The surface covered in this study belongs to a ribosome-associated protein from Allisonella, of which the sequence shown may be a single domain. It takes in both ends of the chain, a strand near the C-terminus and a neighbouring turn, mixing nonpolar side chains with polar groups and accessible backbone.

Target: MKQWTIRGEYIQLDQLLKKYDVISSGGQIGSYLAENEVTLNGTPVHEKRKKIRPGDTLRLSGEDIQILGED

Starting binder, a nanobody: QVQLQESGGGLVQAGGSLRLSCAASGSIGIILLMGWYRQAPGKLRELVAAITINGELYYADSVKGRFTISRDNAKNTVYLQMNSLKAEDTAVYYCNAVIRRSDYNKQYWGQGTQVTVSS

In silico complex, binder last:
């Protein structure tokens, strides 16, 4: 399983996808969610600014990602 | 609340081994993952190794093949076996636990244990 790290208590989904180059800008999050299946801990995500925390499992278009803390 | 207590740090010769332990105590609940981070002087804290509730393992490239993380779920304890230690492994090692709380996850950190590798 792939891992991504985040600083602080959480990161918003749009910021996370931008951080890891899944989208080029935050404005693209709406079209990304419309075209791609995203789940957080097995539950579909439709919120652009969903809070993602260390310990969560994010699934993007069939790929699982373990979220870890950095600090 | 939750307390994390590290032990096992110290001074060791290059090529040697140490085993770190971290025990979680308090109102623990569900631990989603535990791990070890390290911080050398003048550097940012960085992930060394982590183990999830499902037993999945993660290692930094710099320690892969030399360090082994393991967990005793009955004791809420995580271990880091560090072999073939090098000078660049010198750092304060911090235990981390991510615990499920109601609607969110919360990180907890230990106070750190010094590991010093001498040549």
């Amino acid at each position: 399983m792939k891992q991504w790290t985040i600083r602080g208590e959480y990161i918003q989904l749009d910021q996370l996808l931008k951080k890891y180059d899944v989208i080029s800008s935050g404005g693209q999050i709406g079209s990304y969610l419309a075209e791609n299946e995203v789940t957080l801990n097995g539950t579909p995500v439709h919120e652009k600014r969903k809070k993602i925390r260390p310990g969560d499992t994010l699934r993007l278009s069939g790929e699982d990602i373990q979220i870890l803390g950095e600090d | 609340q939750v307390q994390l207590q590290e032990s096992g740090g110290g001074l060791v010769q290059a090529g040697g081994s140490l085993r770190l332990s971290c025990a979680a105590s308090g109102s623990i609940g569900i631990i989603l993952l535990m791990g070890w981070y390290r911080q050398a002087p003048g550097k940012l804290r960085e992930l060394v190794a982590a183990i999830t509730i499902n037993g999945e393992l993660y290692y930094a490239d710099s320690v892969k093949g030399r360090f082994t993380i393991s967990r005793d779920n009955a004791k809420n304890t995580v271990y880091l076996q560090m072999n073939s230690l090098k000078a660049e492994d010198t750092a304060v090692y911090y235990c981390n636990a991510v615990i499920r709380r109601s609607d969110y996850n919360k990180q907890y950190w230990g106070q750190g244990t010094q590991v010093t590798v001498s040549s």

Residues are numbered sequentially along each chain, with no antibody scheme applied. All structures and binding changes here come from a computational model that assesses predicted interfaces, and none is measured.

At the outset, the binder's CDR1 touches target Gly55 and Leu68, while CDR2 lies over Met1, Gln3, Gln66 and Leu68. CDR3 meets the stretch from Arg53 to Asp56, and the framework reaches the tail from Gly69 to Asp71. Each mutant is compared with the template, the best design up to that point.

E56L is predicted to bind more weakly than the template. The binder's Glu56, in CDR2, rests against target Met1. Leucine might seem a natural partner for methionine, but this mutant cannot be placed reliably on the target, so no contact explains the loss.

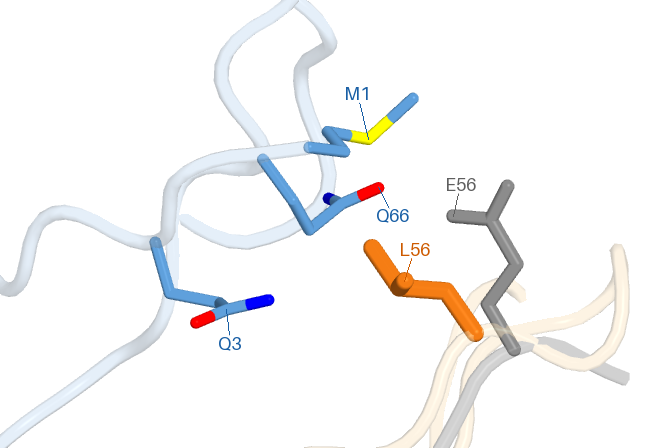
E56L near target Met1, Gln3 and Gln66, with the old side chain gray, the new one orange and target residues blue. These views use one predicted model apiece and draw its polar contacts as dashes; the text goes by what most predictions agree on, which may be fewer bonds.

The predicted consequence of Y58E is weakened binding. Tyr58 of CDR2 spreads its ring across target Met1, Gln3, Gln66 and Leu68. The mutant's position is uncertain, but glutamate offers less nonpolar surface and would bring a charge close to Leu68, either of which could be costly.

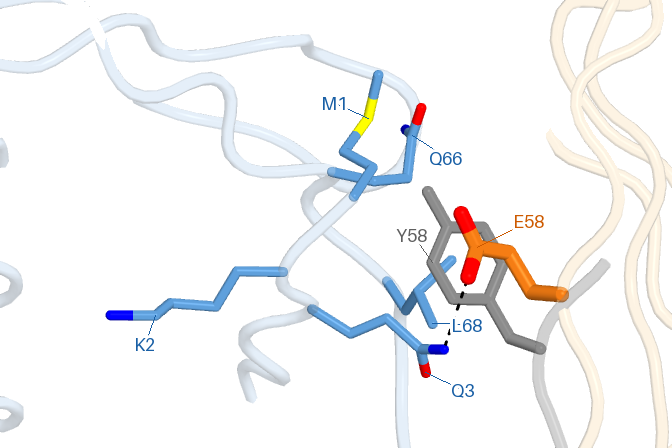
Y58E beside target Met1, Gln3, Gln66 and Leu68.

With T52N, the binder is expected to hold the target far more tightly. Thr52 of CDR2 merely leans on target Gln66, whereas Asn52 forms a hydrogen bond with it. The amide reaches farther than threonine's hydroxyl and can both donate and accept, which plausibly suits a glutamine partner. Elsewhere, the binder's Tyr37 gains contact with target Asp71, and Tyr58 leaves Met1. This mutant becomes the template.

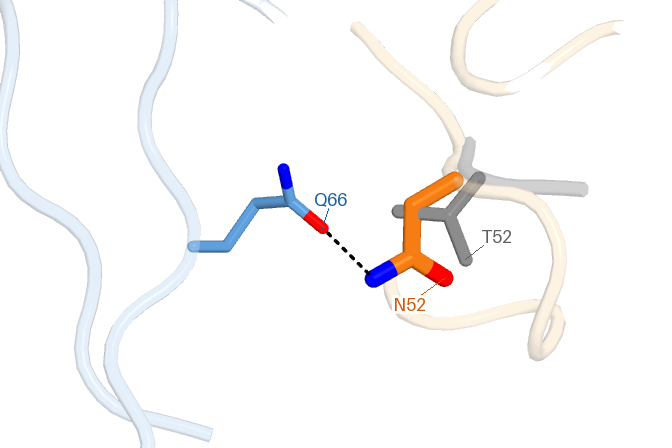
T52N and target Gln66.

N105D likely makes a much looser binder. Asn105 of CDR3 hydrogen-bonds to target Asp56 and the backbone of Pro54, and no dependable arrangement emerges for its replacement. Aspartate has nearly the same shape, but it lacks the amide's donor group and would probably be repelled by Asp56.

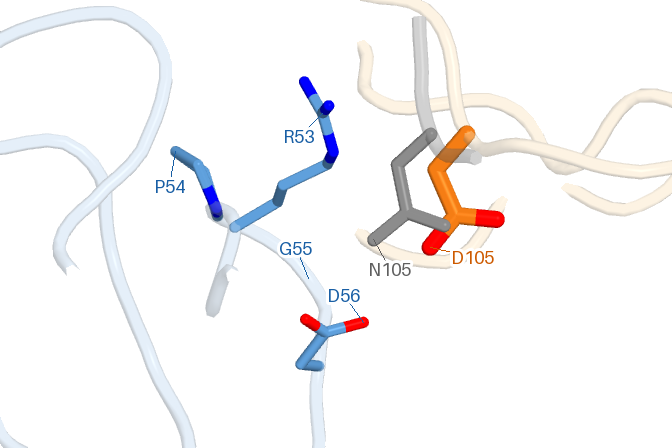
L32N is not the only change in this region of the complex.

L32N is likely beneficial for binding. Leu32 of CDR1 sits against target Gly55, which Asn32 only grazes. The binder's Val98 picks up contact with Gly55, while Asn105 gives up its bond to the Pro54 backbone. The gain may come from this resettling around the turn, although the contacts offer no clear cause. Asn32 is carried forward alongside Asn52.

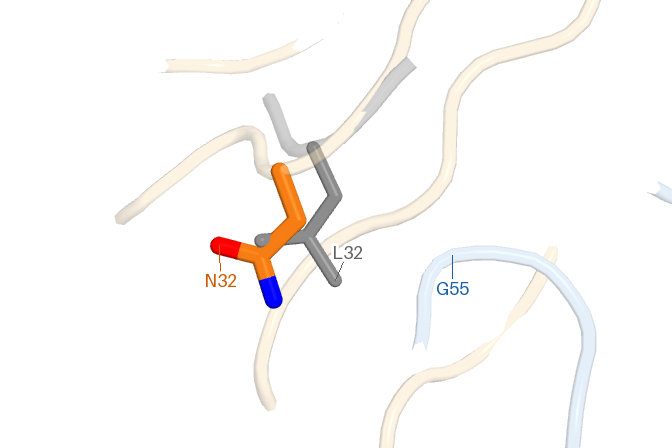
L32N next to target Gly55.

Set against the template, Y58W is far weaker in the prediction. Tyr58 now covers target Gln3, Gln66 and Leu68, and with tryptophan the model settles on no trustworthy complex. Aromatic character alone is evidently insufficient, perhaps because the larger ring does not fit the same space.

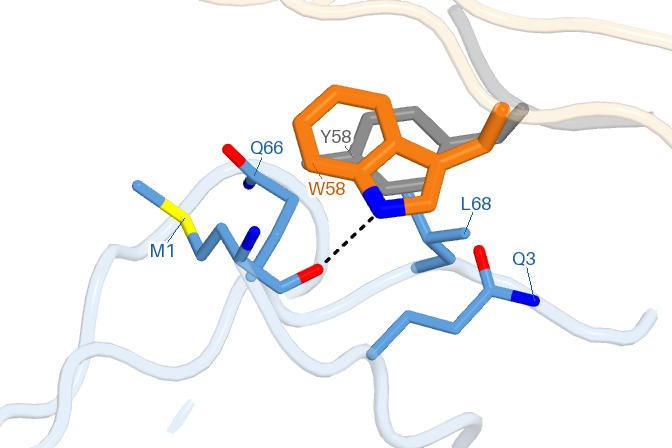
Y58W among target Met1, Gln3, Gln66 and Leu68.

The computed consequence of L33Y is greatly weakened binding. Leu33 of CDR1 nestles against target Gly55 and Leu68, a setting suited to a compact aliphatic group. The mutant's placement is unresolved, but a long, rigid phenol may be hard to accommodate there.

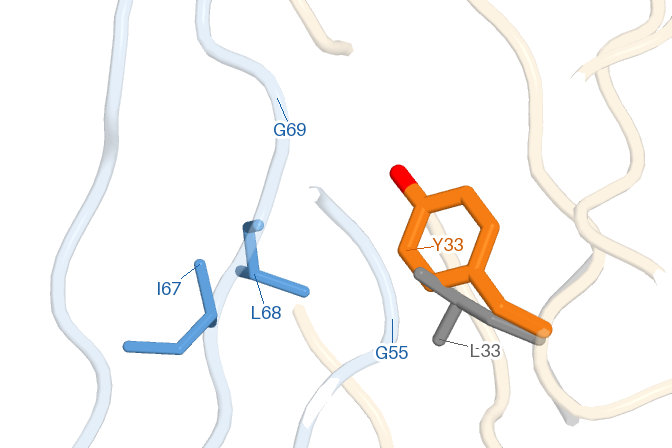
L33Y overlaid on the template's pose, near target Gly55, Ile67, Leu68 and Gly69.

With Y58K, the binder is predicted to grip the target much more loosely. The ring that lies on target Gln3, Gln66 and Leu68 gives way to a flexible, charged chain, and no reliable binding geometry is found. Since both charges and a larger ring all fare badly, the site seems to favor tyrosine's particular size and flat shape.

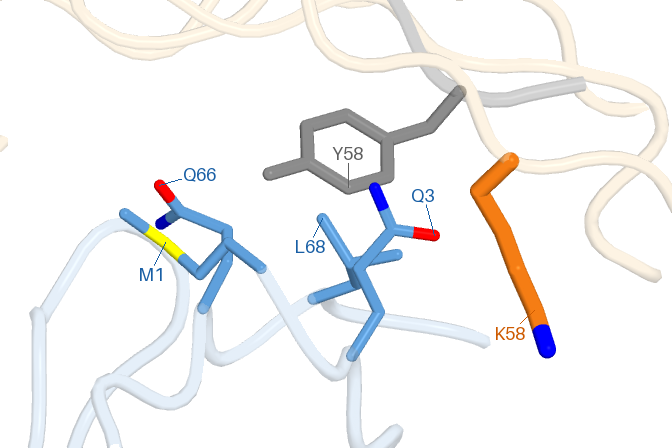
Y58K beside target Met1, Gln3, Gln66 and Leu68.

V98Y likely yields a looser binder than the template. Val98 of CDR3 touches target Pro54 and Gly55, while Tyr98 keeps only Pro54. The binder's Asn32 moves onto Gly55 and Asn105 regains the Pro54 backbone, but Gln107 loses Pro54 and framework Leu47 loses its backbone hydrogen bond with target Glu70. The added bulk seems to shift the binder, with effects as far away as the target's tail.

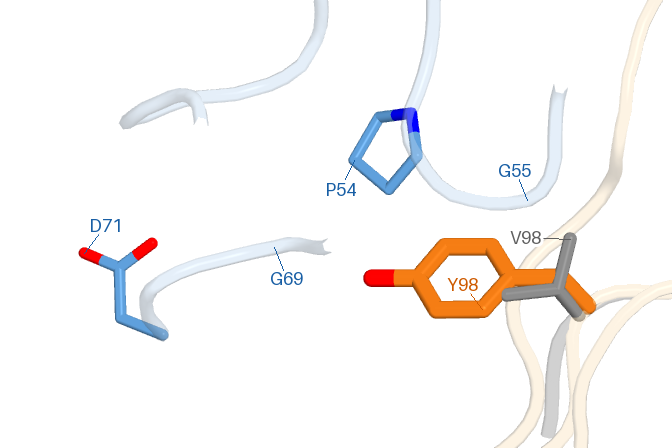
V98Y with target Pro54, Gly55, Gly69 and Asp71.

Y104Q is likely neutral for binding. Tyr104 of CDR3 lies along target Arg53, and Gln104 keeps that contact while adding a hydrogen bond. The new bond may simply offset the loss of the ring, since polar groups can also be satisfied by water. The template retains Tyr104.

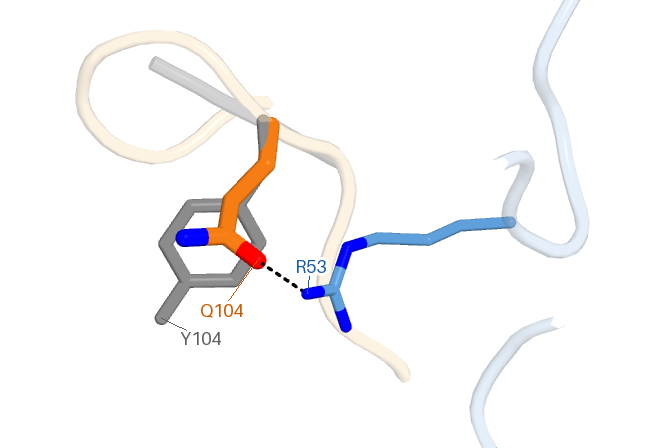
Y104Q and target Arg53.

Compared with the template, N105S is computed to bind far more weakly. Here the binder's Asn105 hydrogen-bonds to target Asp56, and the serine mutant has no well-defined seat on the target. Serine can donate a hydrogen bond too, but it may be too short to reproduce the amide's geometry.

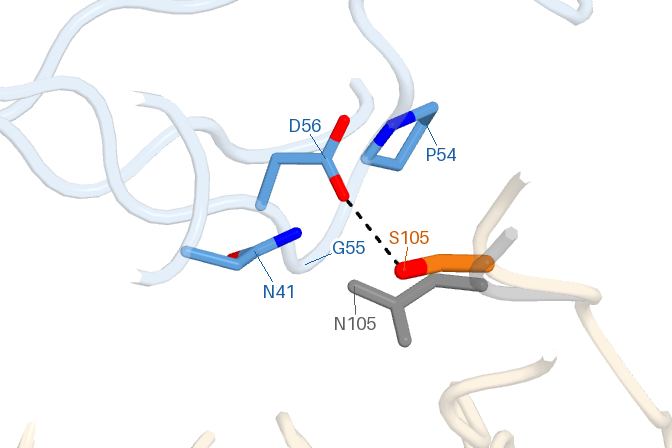
N105S near target Asn41, Pro54, Gly55 and Asp56.

The predicted consequence of G29S, E56L and L57P together is strengthened binding. In CDR1, neither Gly29 nor Ser29 makes lasting contact with the target. In CDR2, Glu56, by now hydrogen-bonded to the backbone of target Met1, gives way to a leucine that rests against that residue. Leu57 has no steady partner, whereas Pro57 bonds through its backbone to target Gln3. The binder's Tyr58 loses contact with Gln66.

Proline restricts the backbone and may hold it in a useful shape, but no single change can be given the credit. E56L was unfavorable alone on the starting design, so its effect may depend on its surroundings. All three changes enter the template.

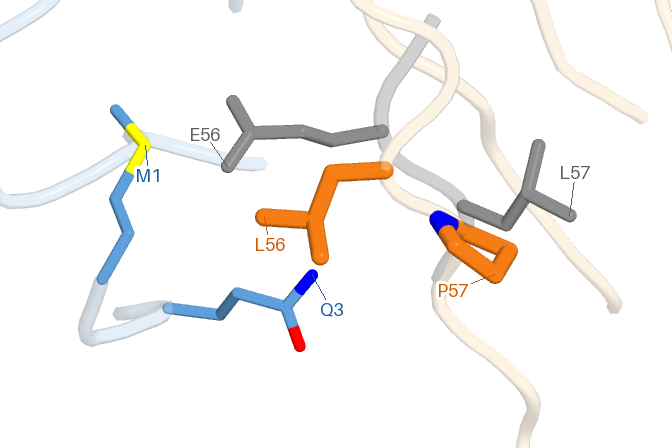
E56L and L57P beside target Met1 and Gln3.

With N105T, the binder is expected to hold the target more loosely. In the present template, Asn105 hydrogen-bonds to target Asp56 and the backbone of Gly55. Thr105 keeps only the bond to Asp56, and the binder's Tyr104 parts from Arg53, although Leu56 gains contact with Gln3. A hydroxyl apparently does only part of the amide's work.

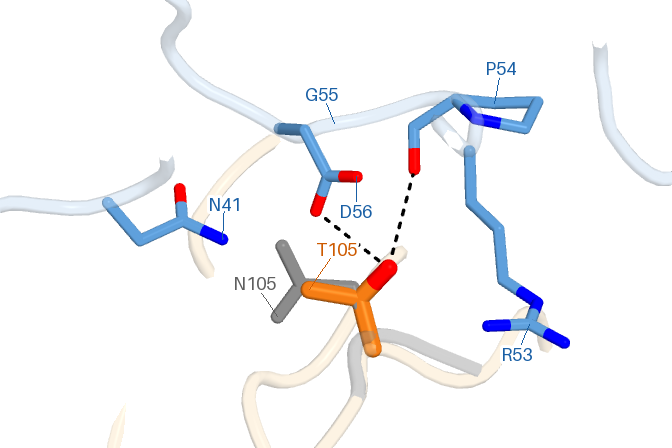
N105T with target Arg53, Pro54, Gly55 and Asp56.

L33Y, L56D and Y104F together likely make a far looser binder. Tyr33 keeps leucine's contacts with target Gly55 and Leu68 and adds a hydrogen bond to the Gly69 backbone. The binder's Asp56 trades packing on Met1 for a bond to that residue's backbone, and its own backbone bonds to Gln3. Phe104 loses tyrosine's contact with Arg53.

Elsewhere, the binder's Asn32 and Asn105 gain bonds to the backbone of Gly55 and Pro54, respectively, and Tyr58 reaches target Thr5. However, the bonds from binder Arg45 to target Asp71, Asn52 to Gln66 and Pro57 to Gln3 all disappear. New hydrogen bonds thus need not repay the loss of established ones. L33Y is a suspect, given its result alone, but the blame cannot be apportioned.

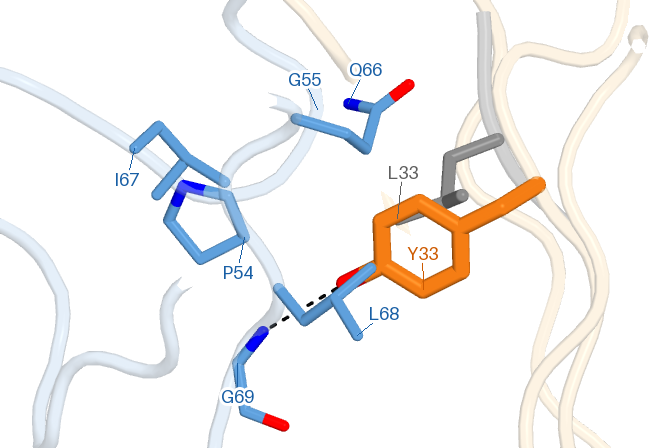
L33Y near target Gly55, Gln66, Leu68 and Gly69.

N105L is likely to be highly detrimental to binding. Leucine is close to asparagine in size but cannot form its side-chain hydrogen bonds to target Asp56 and the Gly55 backbone, and it only brushes those residues and Asn41. The binder's Val98 and Gln107 lose Pro54, and Tyr104 loses Arg53, though Leu56 gains Gln3. This suggests that Asn105 helps to seat the rest of CDR3.

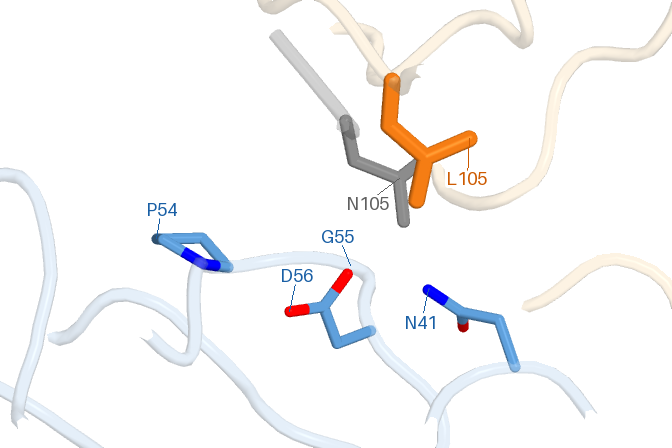
N105L among target Asn41, Pro54, Gly55 and Asp56.

L33I and the template are about equivalent in predicted binding. Where Leu33 touches target Gly55 and Leu68, Ile33 touches Gln66 and Leu68. The binder's Leu56 and Asn105 gain packing on Gln3 and Gly55, respectively, while Leu47 loses Leu68 and Val98 loses Pro54. An aliphatic group of equal size seems to redistribute contacts at little net cost. Leu33 stays.

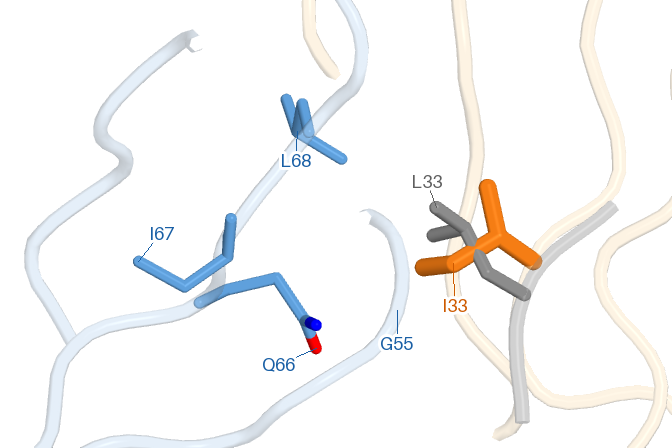
L33I beside target Gly55, Gln66, Ile67 and Leu68.

The expected consequence of L33H is sharply weakened binding. Histidine replaces the leucine lying on target Gly55 and Leu68, and the resulting complex is too uncertain to read. Taken with tyrosine and isoleucine, the result suggests that this position prefers a branched hydrocarbon to a ring bearing polar atoms.

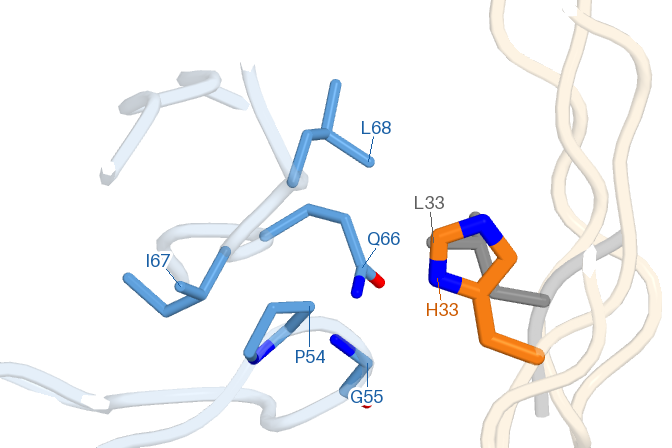
L33H near target Pro54, Gly55, Gln66 and Leu68.

With L56I, Y104M and Q107E combined, the binder is predicted to hold the target far more loosely. In the template, these positions touch target Met1, Arg53 and Pro54, respectively. The mutant alters branching in CDR2, and removes a ring and adds a charge in CDR3. With no credible placement to inspect, the effects cannot be separated.

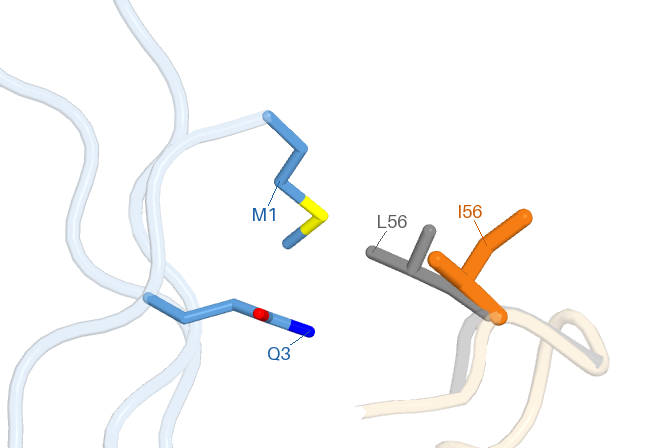
L56I overlaid on the template's pose, beside target Met1 and Gln3.

N105F likely makes the binder much looser than the template. A large nonpolar ring replaces the amide that bonds to target Asp56 and the Gly55 backbone, and the model finds no convincing fit. Like the other substitutions here, it presumably fails to match asparagine's combination of reach and hydrogen bonding.

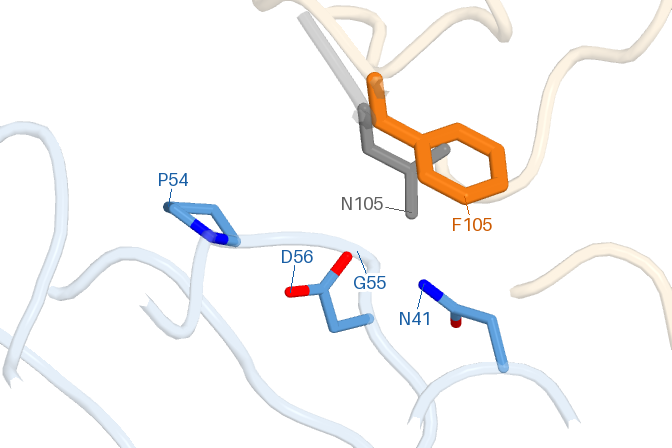
N105F overlaid on the template's pose, near target Asn41, Pro54, Gly55 and Asp56.

The best design overall carries G29S, L32N, T52N, E56L and L57P. It is predicted to bind far better than the starting nanobody, and its interface is modelled with confidence.

Final binder: QVQLQESGGGLVQAGGSLRLSCAASGSISIINLMGWYRQAPGKLRELVAAININGLPYYADSVKGRFTISRDNAKNTVYLQMNSLKAEDTAVYYCNAVIRRSDYNKQYWGQGTQVTVSS

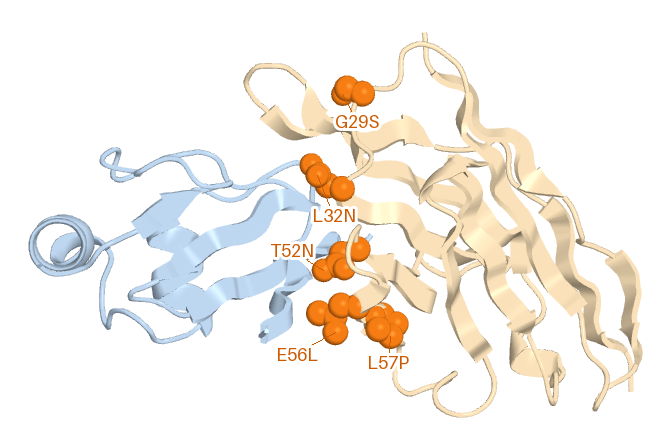
The whole final complex, with the target pale blue, the binder pale orange and side chains that differ from the start as orange spheres.

For this target, the predictions favor well-placed amides alongside closely fitted nonpolar groups. Asparagine at binder position 52, facing target Gln66, gives the largest gain from a single change. Asparagine at 105, facing Asp56 and the backbone of the adjoining turn, outperforms every replacement tried. Target Leu68 is best met by tyrosine at 58 and leucine or isoleucine at 33, while Pro54 and Gly55 suit the small valine at 98. Asparagine is preferred to leucine at 32, and Arg53 accepts either tyrosine or glutamine at 104.

At the target's N-terminus, the binder's Leu56 and Pro57 are supported only as a group with Ser29. At its C-terminus, framework Tyr37, Arg45 and Leu47 bond to the backbone of Gly69, Asp71 and Glu70, respectively, and seem worth preserving, although they are never varied. The predictions argue against acidic, hydroxyl or nonpolar side chains at binder position 105, charge or a larger ring at 58, and aromatic rings at 33 or 98.